User: What is the target, and where does the binder sit?

Target: MARNEYKVHQKVKDNTDDLLEGNGRLIVDVSEDIGKQTSGRYGVTTNQIRRIFGDLKRYQYREFDPDKIQLIRPKLAYTFSRHNRYQGIDLLLGTIDYLIDKVKTGDQFTNIVNLFESILAYHKKYGGK

Starting binder: NRRIRRMLRRIRRYLRRQLRAARRKGIRLSDEVMDYIKDTLEDVEEFGYDAINNPEEADILEEEFEAAVDDFVELIEDAFEEAQ

Predicted starting complex, target first:
Amino acid sequence: MARNEYKVHQKVKDNTDDLLEGNGRLIVDVSEDIGKQTSGRYGVTTNQIRRIFGDLKRYQYREFDPDKIQLIRPKLAYTFSRHNRYQGIDLLLGTIDYLIDKVKTGDQFTNIVNLFESILAYHKKYGGK
Amino acid sequence: NRRIRRMLRRIRRYLRRQLRAARRKGIRLSDEVMDYIKDTLEDVEEFGYDAINNPEEADILEEEFEAAVDDFVELIEDAFEEAQ
Repeated sequence: MARNEYKVHQKVKDNTDDLLEGNGRLIVDVSEDIGKQTSGRYGVTTNQIRRIFGDLKRYQYREFDPDKIQLIRPKLAYTFSRHNRYQGIDLLLGTIDYLIDKVKTGDQFTNIVNLFESILAYHKKYGGK
Repeated sequence: NRRIRRMLRRIRRYLRRQLRAARRKGIRLSDEVMDYIKDTLEDVEEFGYDAINNPEEADILEEEFEAAVDDFVELIEDAFEEAQ
């Protein structure tokens, strides 16, 4: 039940650059799959996803700095340590952590924010609470 | 921010009223559902305090807080409907 390691979505690992450059079909496919895997009776809560999204949006509104956005990653680790019993949290946090590590430009960061917004939407679609 | 603090008090009171009403009707929520509600309430409270503590970003943070409150109310309604 409790998770002890991050997971990274396989399509994200295989297509990192294409996703960072804003491939819309890839963003949709990955976000729908993560949204579905985090939904369900004891999945990641909508509010947990919304909180991470809020952190991303705050950095998006600032002038982009590839080093400062790395400060999101400890927040993800803290969330994981407190909530590692929720289904899909390892995939959600692991995939975002992986992408933040790879981001070099503000446009790439915007595409990650778009990915996360889509994850929230699909989470709700599949009955997430 | 006085509006956010008032909203936090209102949602706590709302939850207490719902739990009290459920007890009167003999409706019982499982420990797992109660834990889920508790965790979600804590998240809503954190959204509220973020908005209070960061007034320069208040418009965005208040919007997210209000969305979190709406999601919490929906969770409560669904939990009690399912338990009936």

Model: It is the CRISPR system Cms protein Csm2 from a Candidatus Lokiarchaeota archaeon. Helices 2 and 3 of the 84-residue minibinder face a largely helical site that includes the target's Arg50, Arg51, Lys57 and Arg58. Nothing here has been made or tested; structures and binding effects alike are predictions.

User: Say we engineer Asp39His/Leu75Trp into the binder. Predicted gain, loss, or no real change?

Model: A predicted loss, so the starting design remains the parent. Asp39 forms a salt bridge with target Arg85 and a hydrogen bond with Tyr86, while Leu75 grazes target Lys129. Removing the acid may hurt, but this candidate has no reliable pose to show it.

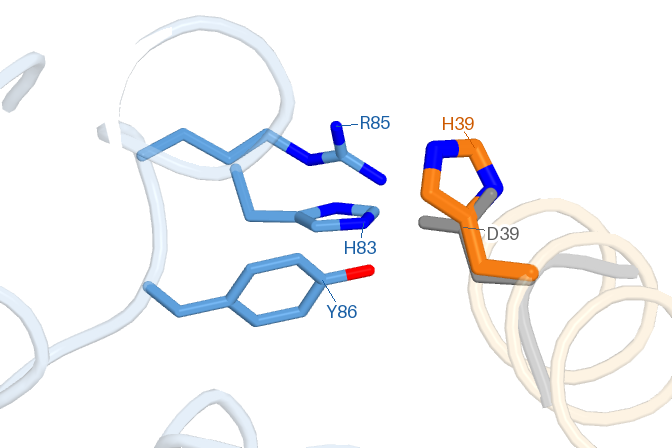
Asp39His overlaid on the parent's pose near target His83, Arg85 and Tyr86, with the old side chain gray, the new orange and target residues blue. These views use one predicted model apiece and draw its polar contacts as dashes; a bond that most other predictions lack is treated as absent in the text.

User: Summarise the predicted binding consequence of Val44Ile/Glu64Ala.

Model: Essentially unaltered, and the parent stays. Val44 only brushes target Asn47, and Glu64 target Arg50, so there may be little to lose here. The candidate's pose is uncertain.

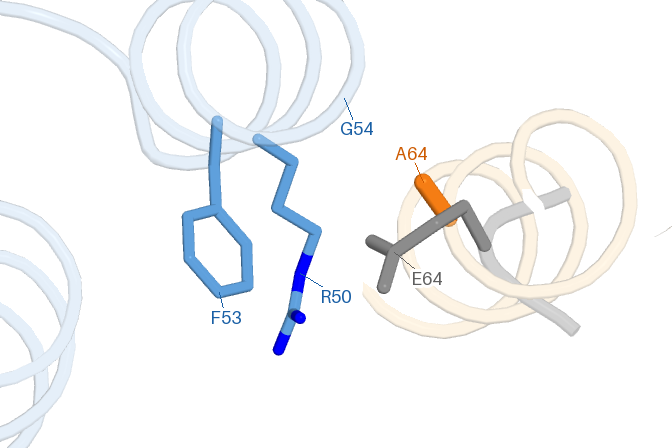
Glu64Ala near target Arg50, Phe53 and Gly54.

User: Is Ala67Leu/Ala68Gly expected to gain affinity?

Model: Yes, predicted affinity improves greatly, making this the new parent. Leu67 rests against target Arg50 as alanine does, and position 68 still skims target Asn47 and Arg50. Elsewhere, binder Asp43 meets target His83 and binder Glu46 hydrogen-bonds to target Tyr78. A larger side chain beside a smaller one may reseat the helix, though neither can take the credit alone.

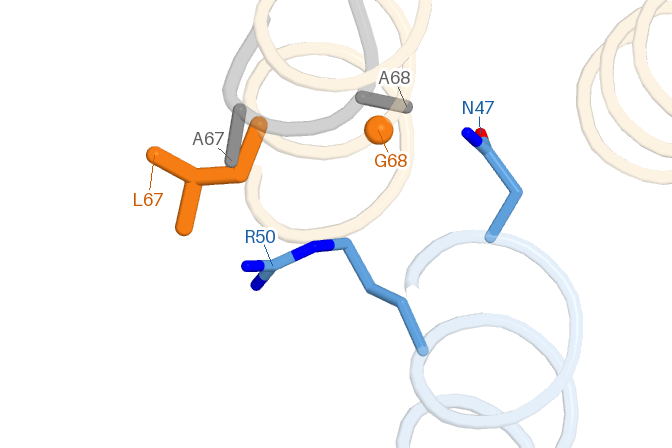
Ala67Leu and Ala68Gly with target Asn47 and Arg50.

User: Say whether Tyr36Arg/Ile60Val raises predicted binding.

Model: It does, by a wide margin, and becomes the parent. Arg36 keeps tyrosine's contact with target Thr45 and its hydrogen bond to the Gly43 backbone, trading contact with Tyr86 for a hydrogen bond to the Lys129 backbone. Arginine's long reach and multiple donors plausibly suit these backbone oxygens. Val60, like isoleucine, lies against target Lys57 and Tyr61.

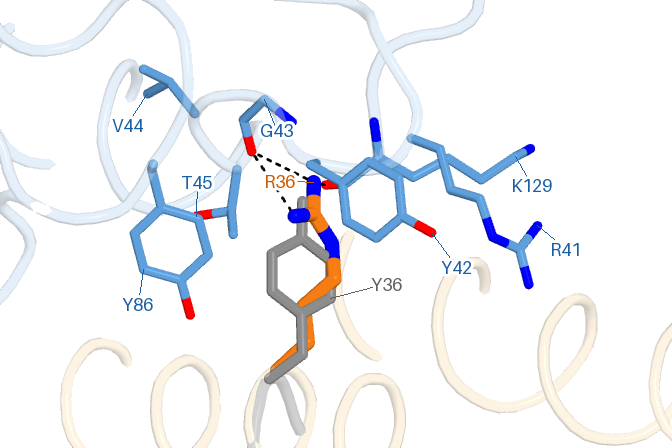
Tyr36Arg with target Gly43, Thr45, Tyr86 and Lys129.

User: Suppose we introduce Glu64Arg/Glu74Tyr. Gain, loss, or no real change in the prediction?

Model: A large predicted loss; the parent stands. Glu64 by now pairs with target Arg50 and Lys57. Arginine finds target Asp55 instead, but comes close to the like charge of Arg58. Tyr74 touches target Lys129 but forfeits glutamate's salt bridges to it and Lys124. Stripping acids from so basic a surface is the likely cost.

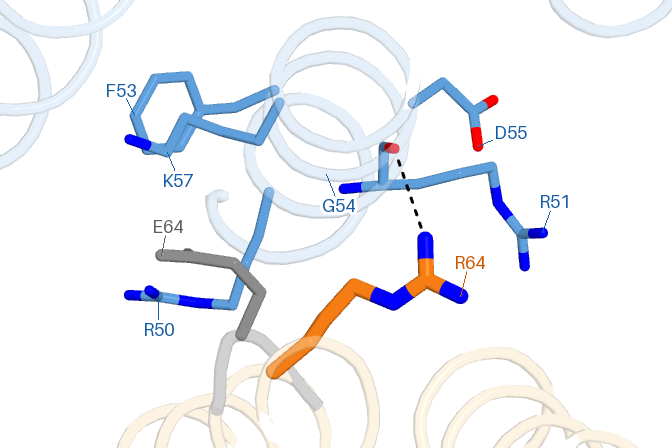
Glu64Arg among target Arg50, Arg51, Asp55 and Lys57.

User: Summarise what Glu57Arg/Leu75Phe is predicted to do.

Model: Binding stays about level, and neither replacement is kept. Glu57's salt bridges to target Arg58 and Arg62 give way to hydrogen bonds with the Lys57 and Arg58 backbone and contact with Tyr61, which may compensate. Phe75 has less contact with target Lys129 than leucine.

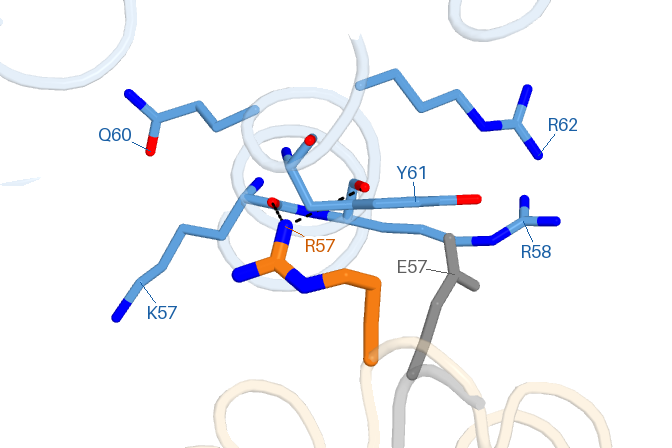
Glu57Arg with target Lys57, Arg58, Tyr61 and Arg62.

User: Is Glu57Asp/Asp78Asn a predicted gain in affinity?

Model: Yes, modelled affinity improves, and this is the new parent. The shorter Asp57 retains the salt bridges to target Arg58 and Arg62. Asn78 still touches target Lys129, without the charge pairing. The benefit may be indirect, as binder Arg36, Glu46 and Leu61 settle against target Tyr86, Tyr78 and Gly54, respectively.

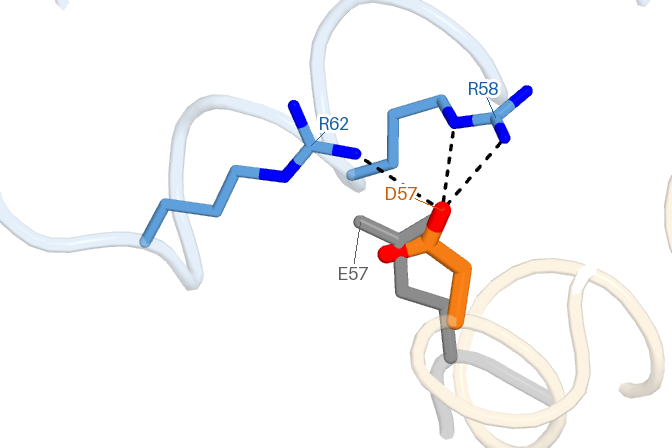
Glu57Asp with target Arg58 and Arg62.

User: Say whether Leu61Asn/Asp71Ile raises computed binding.

Model: It doesn't; the prediction falls sharply, and the parent stays. Leu61 covers target Gly54 and Arg58, while Asp71 pairs with target Arg50 and Lys124. Making a greasy contact polar and a charged one greasy probably mismatches both, but no dependable pose emerges.

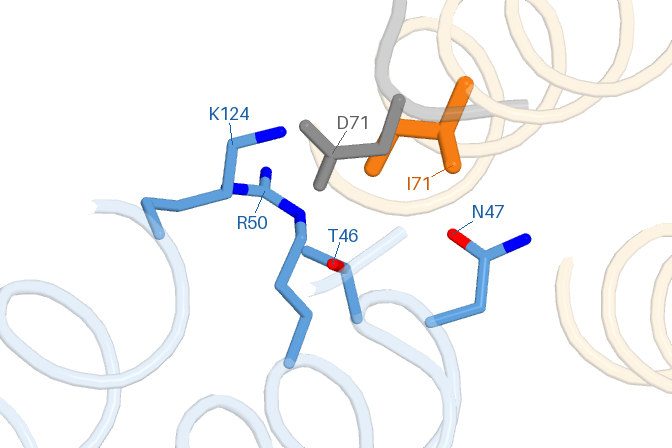
Asp71Ile near target Thr46, Arg50 and Lys124.

User: Say we make Phe47Met/Val60Ile. Expected gain, loss, or no real change?

Model: An expected loss, so both are dropped. Met47 adds target Arg50 to phenylalanine's contact with Arg51, and Ile60 adds target Arg58. However, binder Asp50 loses its salt bridge to that arginine, and binder Leu61 leaves target Gly54. The added contacts may come at their neighbours' expense.

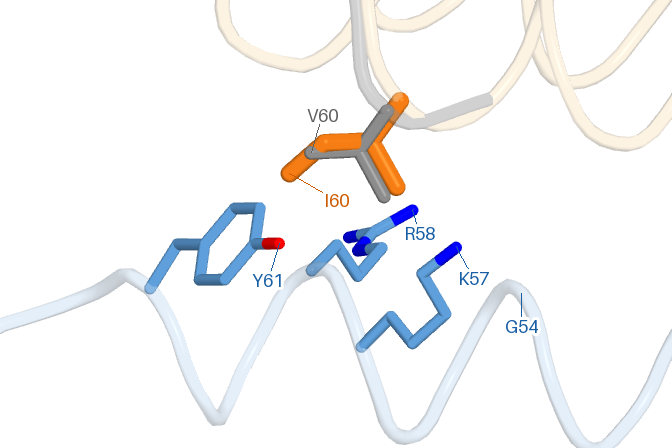
Val60Ile with target Gly54, Lys57, Arg58 and Tyr61.

User: Summarise the modelled effect of Leu67Ile/Phe72Ala on binding.

Model: Much the same, and the parent is retained. Ile67 leans on target Arg50 as leucine does, and position 72 hardly reaches target Asn47 with either side chain. The ring seems dispensable to the interface.

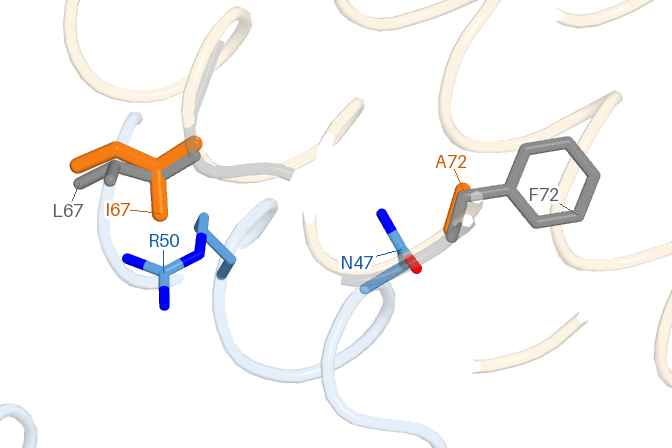
Leu67Ile and Phe72Ala with target Asn47 and Arg50.

User: Should Arg36Lys/Glu64Leu gain affinity?

Model: No, predicted affinity drops steeply, and the candidate is set aside. Lys36 hydrogen-bonds to the backbone of target Arg41 instead of Gly43 and Lys129. Leu64 keeps contact with target Phe53 but loses the salt bridges to Arg50 and Lys57. Either change could be responsible.

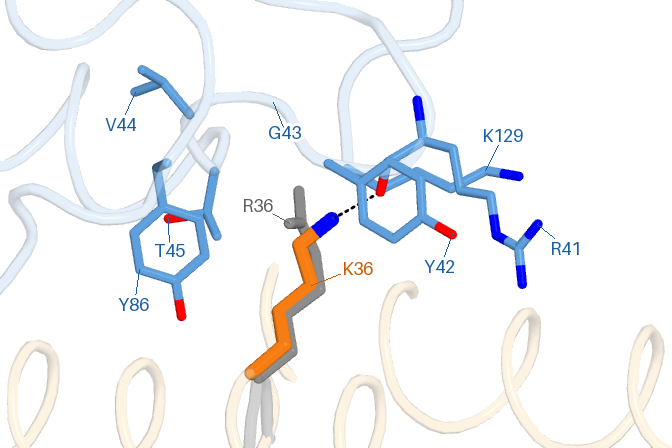
Arg36Lys with target Arg41, Gly43, Thr45 and Lys129.

User: Say whether Glu32Gln/Leu61Ala raises predicted binding.

Model: It doesn't; it lowers it greatly, leaving the parent in place. Gln32 exchanges a salt bridge with target Arg41 for a hydrogen bond with Tyr42. Ala61 leaves target Gly54 and scarcely reaches Arg58, which also loses its salt bridges to binder Asp50 and Asp57. Leucine may help position that arginine.

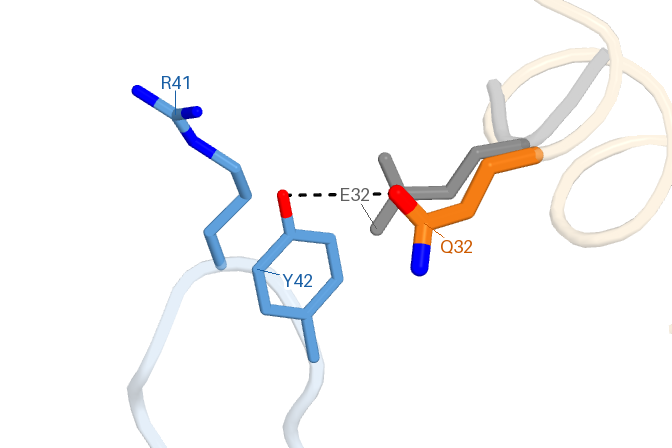
Glu32Gln with target Arg41 and Tyr42.

User: Suppose we put in Arg36Tyr/Val60Ile. Predicted gain, loss, or no real change?

Model: A large predicted loss, so the parent keeps Arg36 and Val60. Restoring these starting residues adds contacts, Tyr36 with target Tyr42 and Ile60 with target Arg58. But the hydrogen bond to the target's Lys129 backbone goes, and binder Asp50 again parts from target Arg58. Specific polar pairings seem to matter more than added surface.

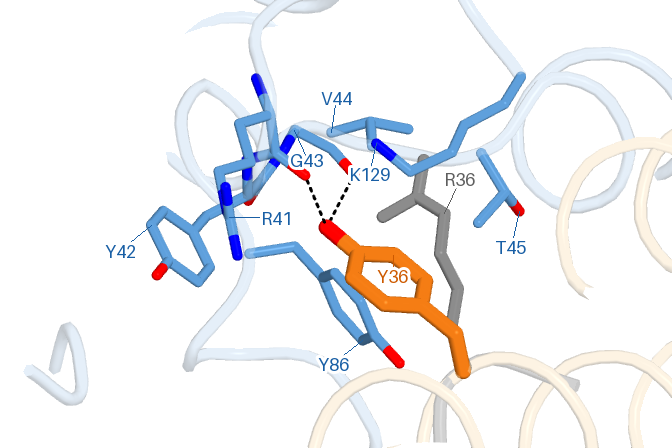
Arg36Tyr with target Tyr42, Gly43, Tyr86 and Lys129.

User: Summarise the expected binding consequence of Val44His/Asn54Tyr.

Model: Greatly reduced in the prediction; the parent stays. Both positions start with only glancing contact. His44 now hydrogen-bonds to target Asn47, and Tyr54, in a binder loop, lies against target Arg58. Meanwhile binder Arg36 and Glu46 lose their packing with target Tyr86 and Tyr78, suggesting that the bulk shifts the binder.

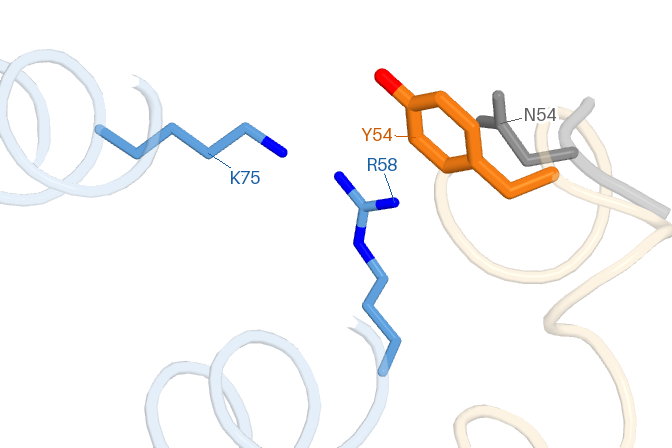
Asn54Tyr near target Arg58 and Lys75.

User: Is Glu32Trp/Asp50Glu predicted to gain affinity?

Model: No, computed affinity is about unchanged, and neither is carried forward. Trp32 gives up the salt bridge to target Arg41 but spreads across Tyr42, Arg85 and Tyr86. Glu50 keeps target Arg58, swaps Arg51 for Lys75, and remains near the like-charged Asp55. These trades may cancel.

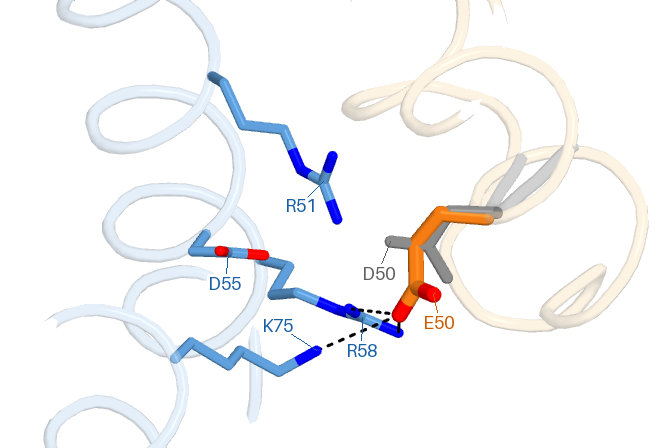
Asp50Glu with target Arg51, Asp55, Arg58 and Lys75.

User: Say whether Phe47Leu/Asp57Glu raises modelled binding.

Model: It doesn't; the prediction is far weaker, and the parent holds. Leu47 touches target Arg50 as well as Arg51. Glu57 pairs with target Arg62 but no longer Arg58, and binder Asp43 loses its bonds to target Arg82 and His83. Since an earlier parent accommodates Glu57, losing the phenylalanine ring may contribute.

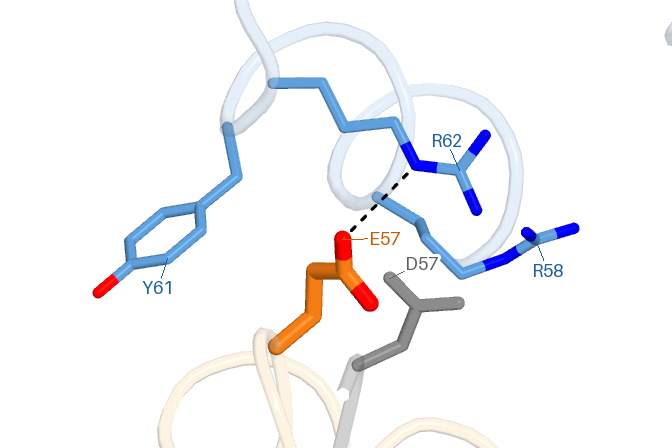
Asp57Glu with target Arg58, Tyr61 and Arg62.

User: Say we engineer in Asp39Arg/Glu64Met. Predicted gain, loss, or no real change?

Model: A large predicted loss, and it is not kept. Asp39 touches target His83 and hydrogen-bonds to Tyr86, and methionine cannot reproduce Glu64's salt bridges to target Arg50 and Lys57. Lost charge complementarity is plausible, but the pose is too uncertain to tell.

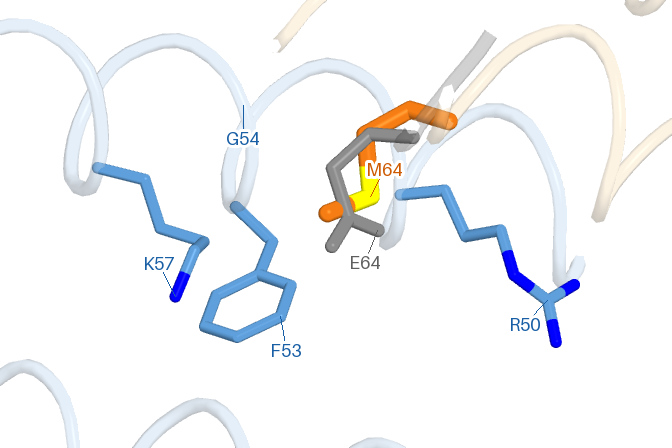
Glu64Met near target Arg50, Phe53, Gly54 and Lys57.

User: Which design is best overall, and what does this target want?

Model: The best carries Tyr36Arg/Glu57Asp/Ile60Val/Ala67Leu/Ala68Gly/Asp78Asn. It has a confidently modelled interface and is predicted to bind far better than the starting design.

Final binder: NRRIRRMLRRIRRYLRRQLRAARRKGIRLSDEVMDRIKDTLEDVEEFGYDAINNPEDADVLEEEFELGVDDFVELIENAFEEAQ

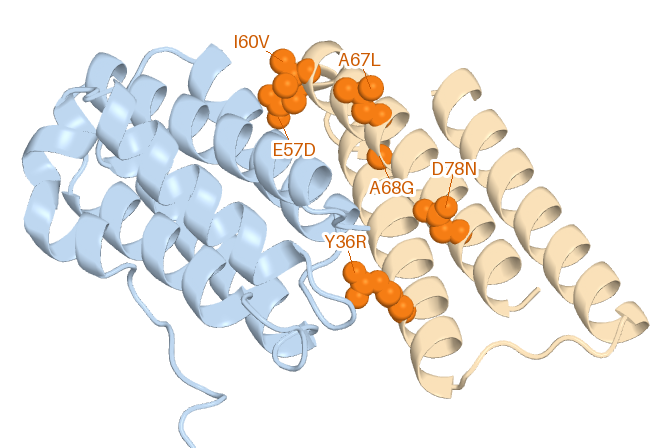
The final complex, with the target pale blue, the binder pale orange and side chains that differ from the start as orange spheres.

The predictions favor acids facing the target's basic residues: binder Glu42, Asp43 and Glu46 at Arg82, Asp50 at Arg51 and Arg58, Glu64 at Arg50 and Lys57, and Asp71 at Arg50 and Lys124. They also favor binder Asp39 beside target Tyr86, and binder Arg36 reaching the target's backbone at Gly43 and Lys129.

Among these charges, the preferred nonpolar binder residues are Phe47 on target Arg51, a compact Val60 on Lys57 and Tyr61, Leu61 on Gly54 and Arg58, and leucine or isoleucine at 67 on Arg50. Binder Gly68 hydrogen-bonds through its backbone to target Asn47. Binder positions 32, 57 and 72 allow some variety, though Asp57 belongs to the best combination.

Because replacements come in pairs, individual preferences remain inferences. On that footing, the predictions argue against removing the acids at binder positions 39 and 71, or at 64 once it is engaged. They also disfavor shrinking Leu61, enlarging Val60, replacing Phe47, and adding bulk at 44 and 54 together.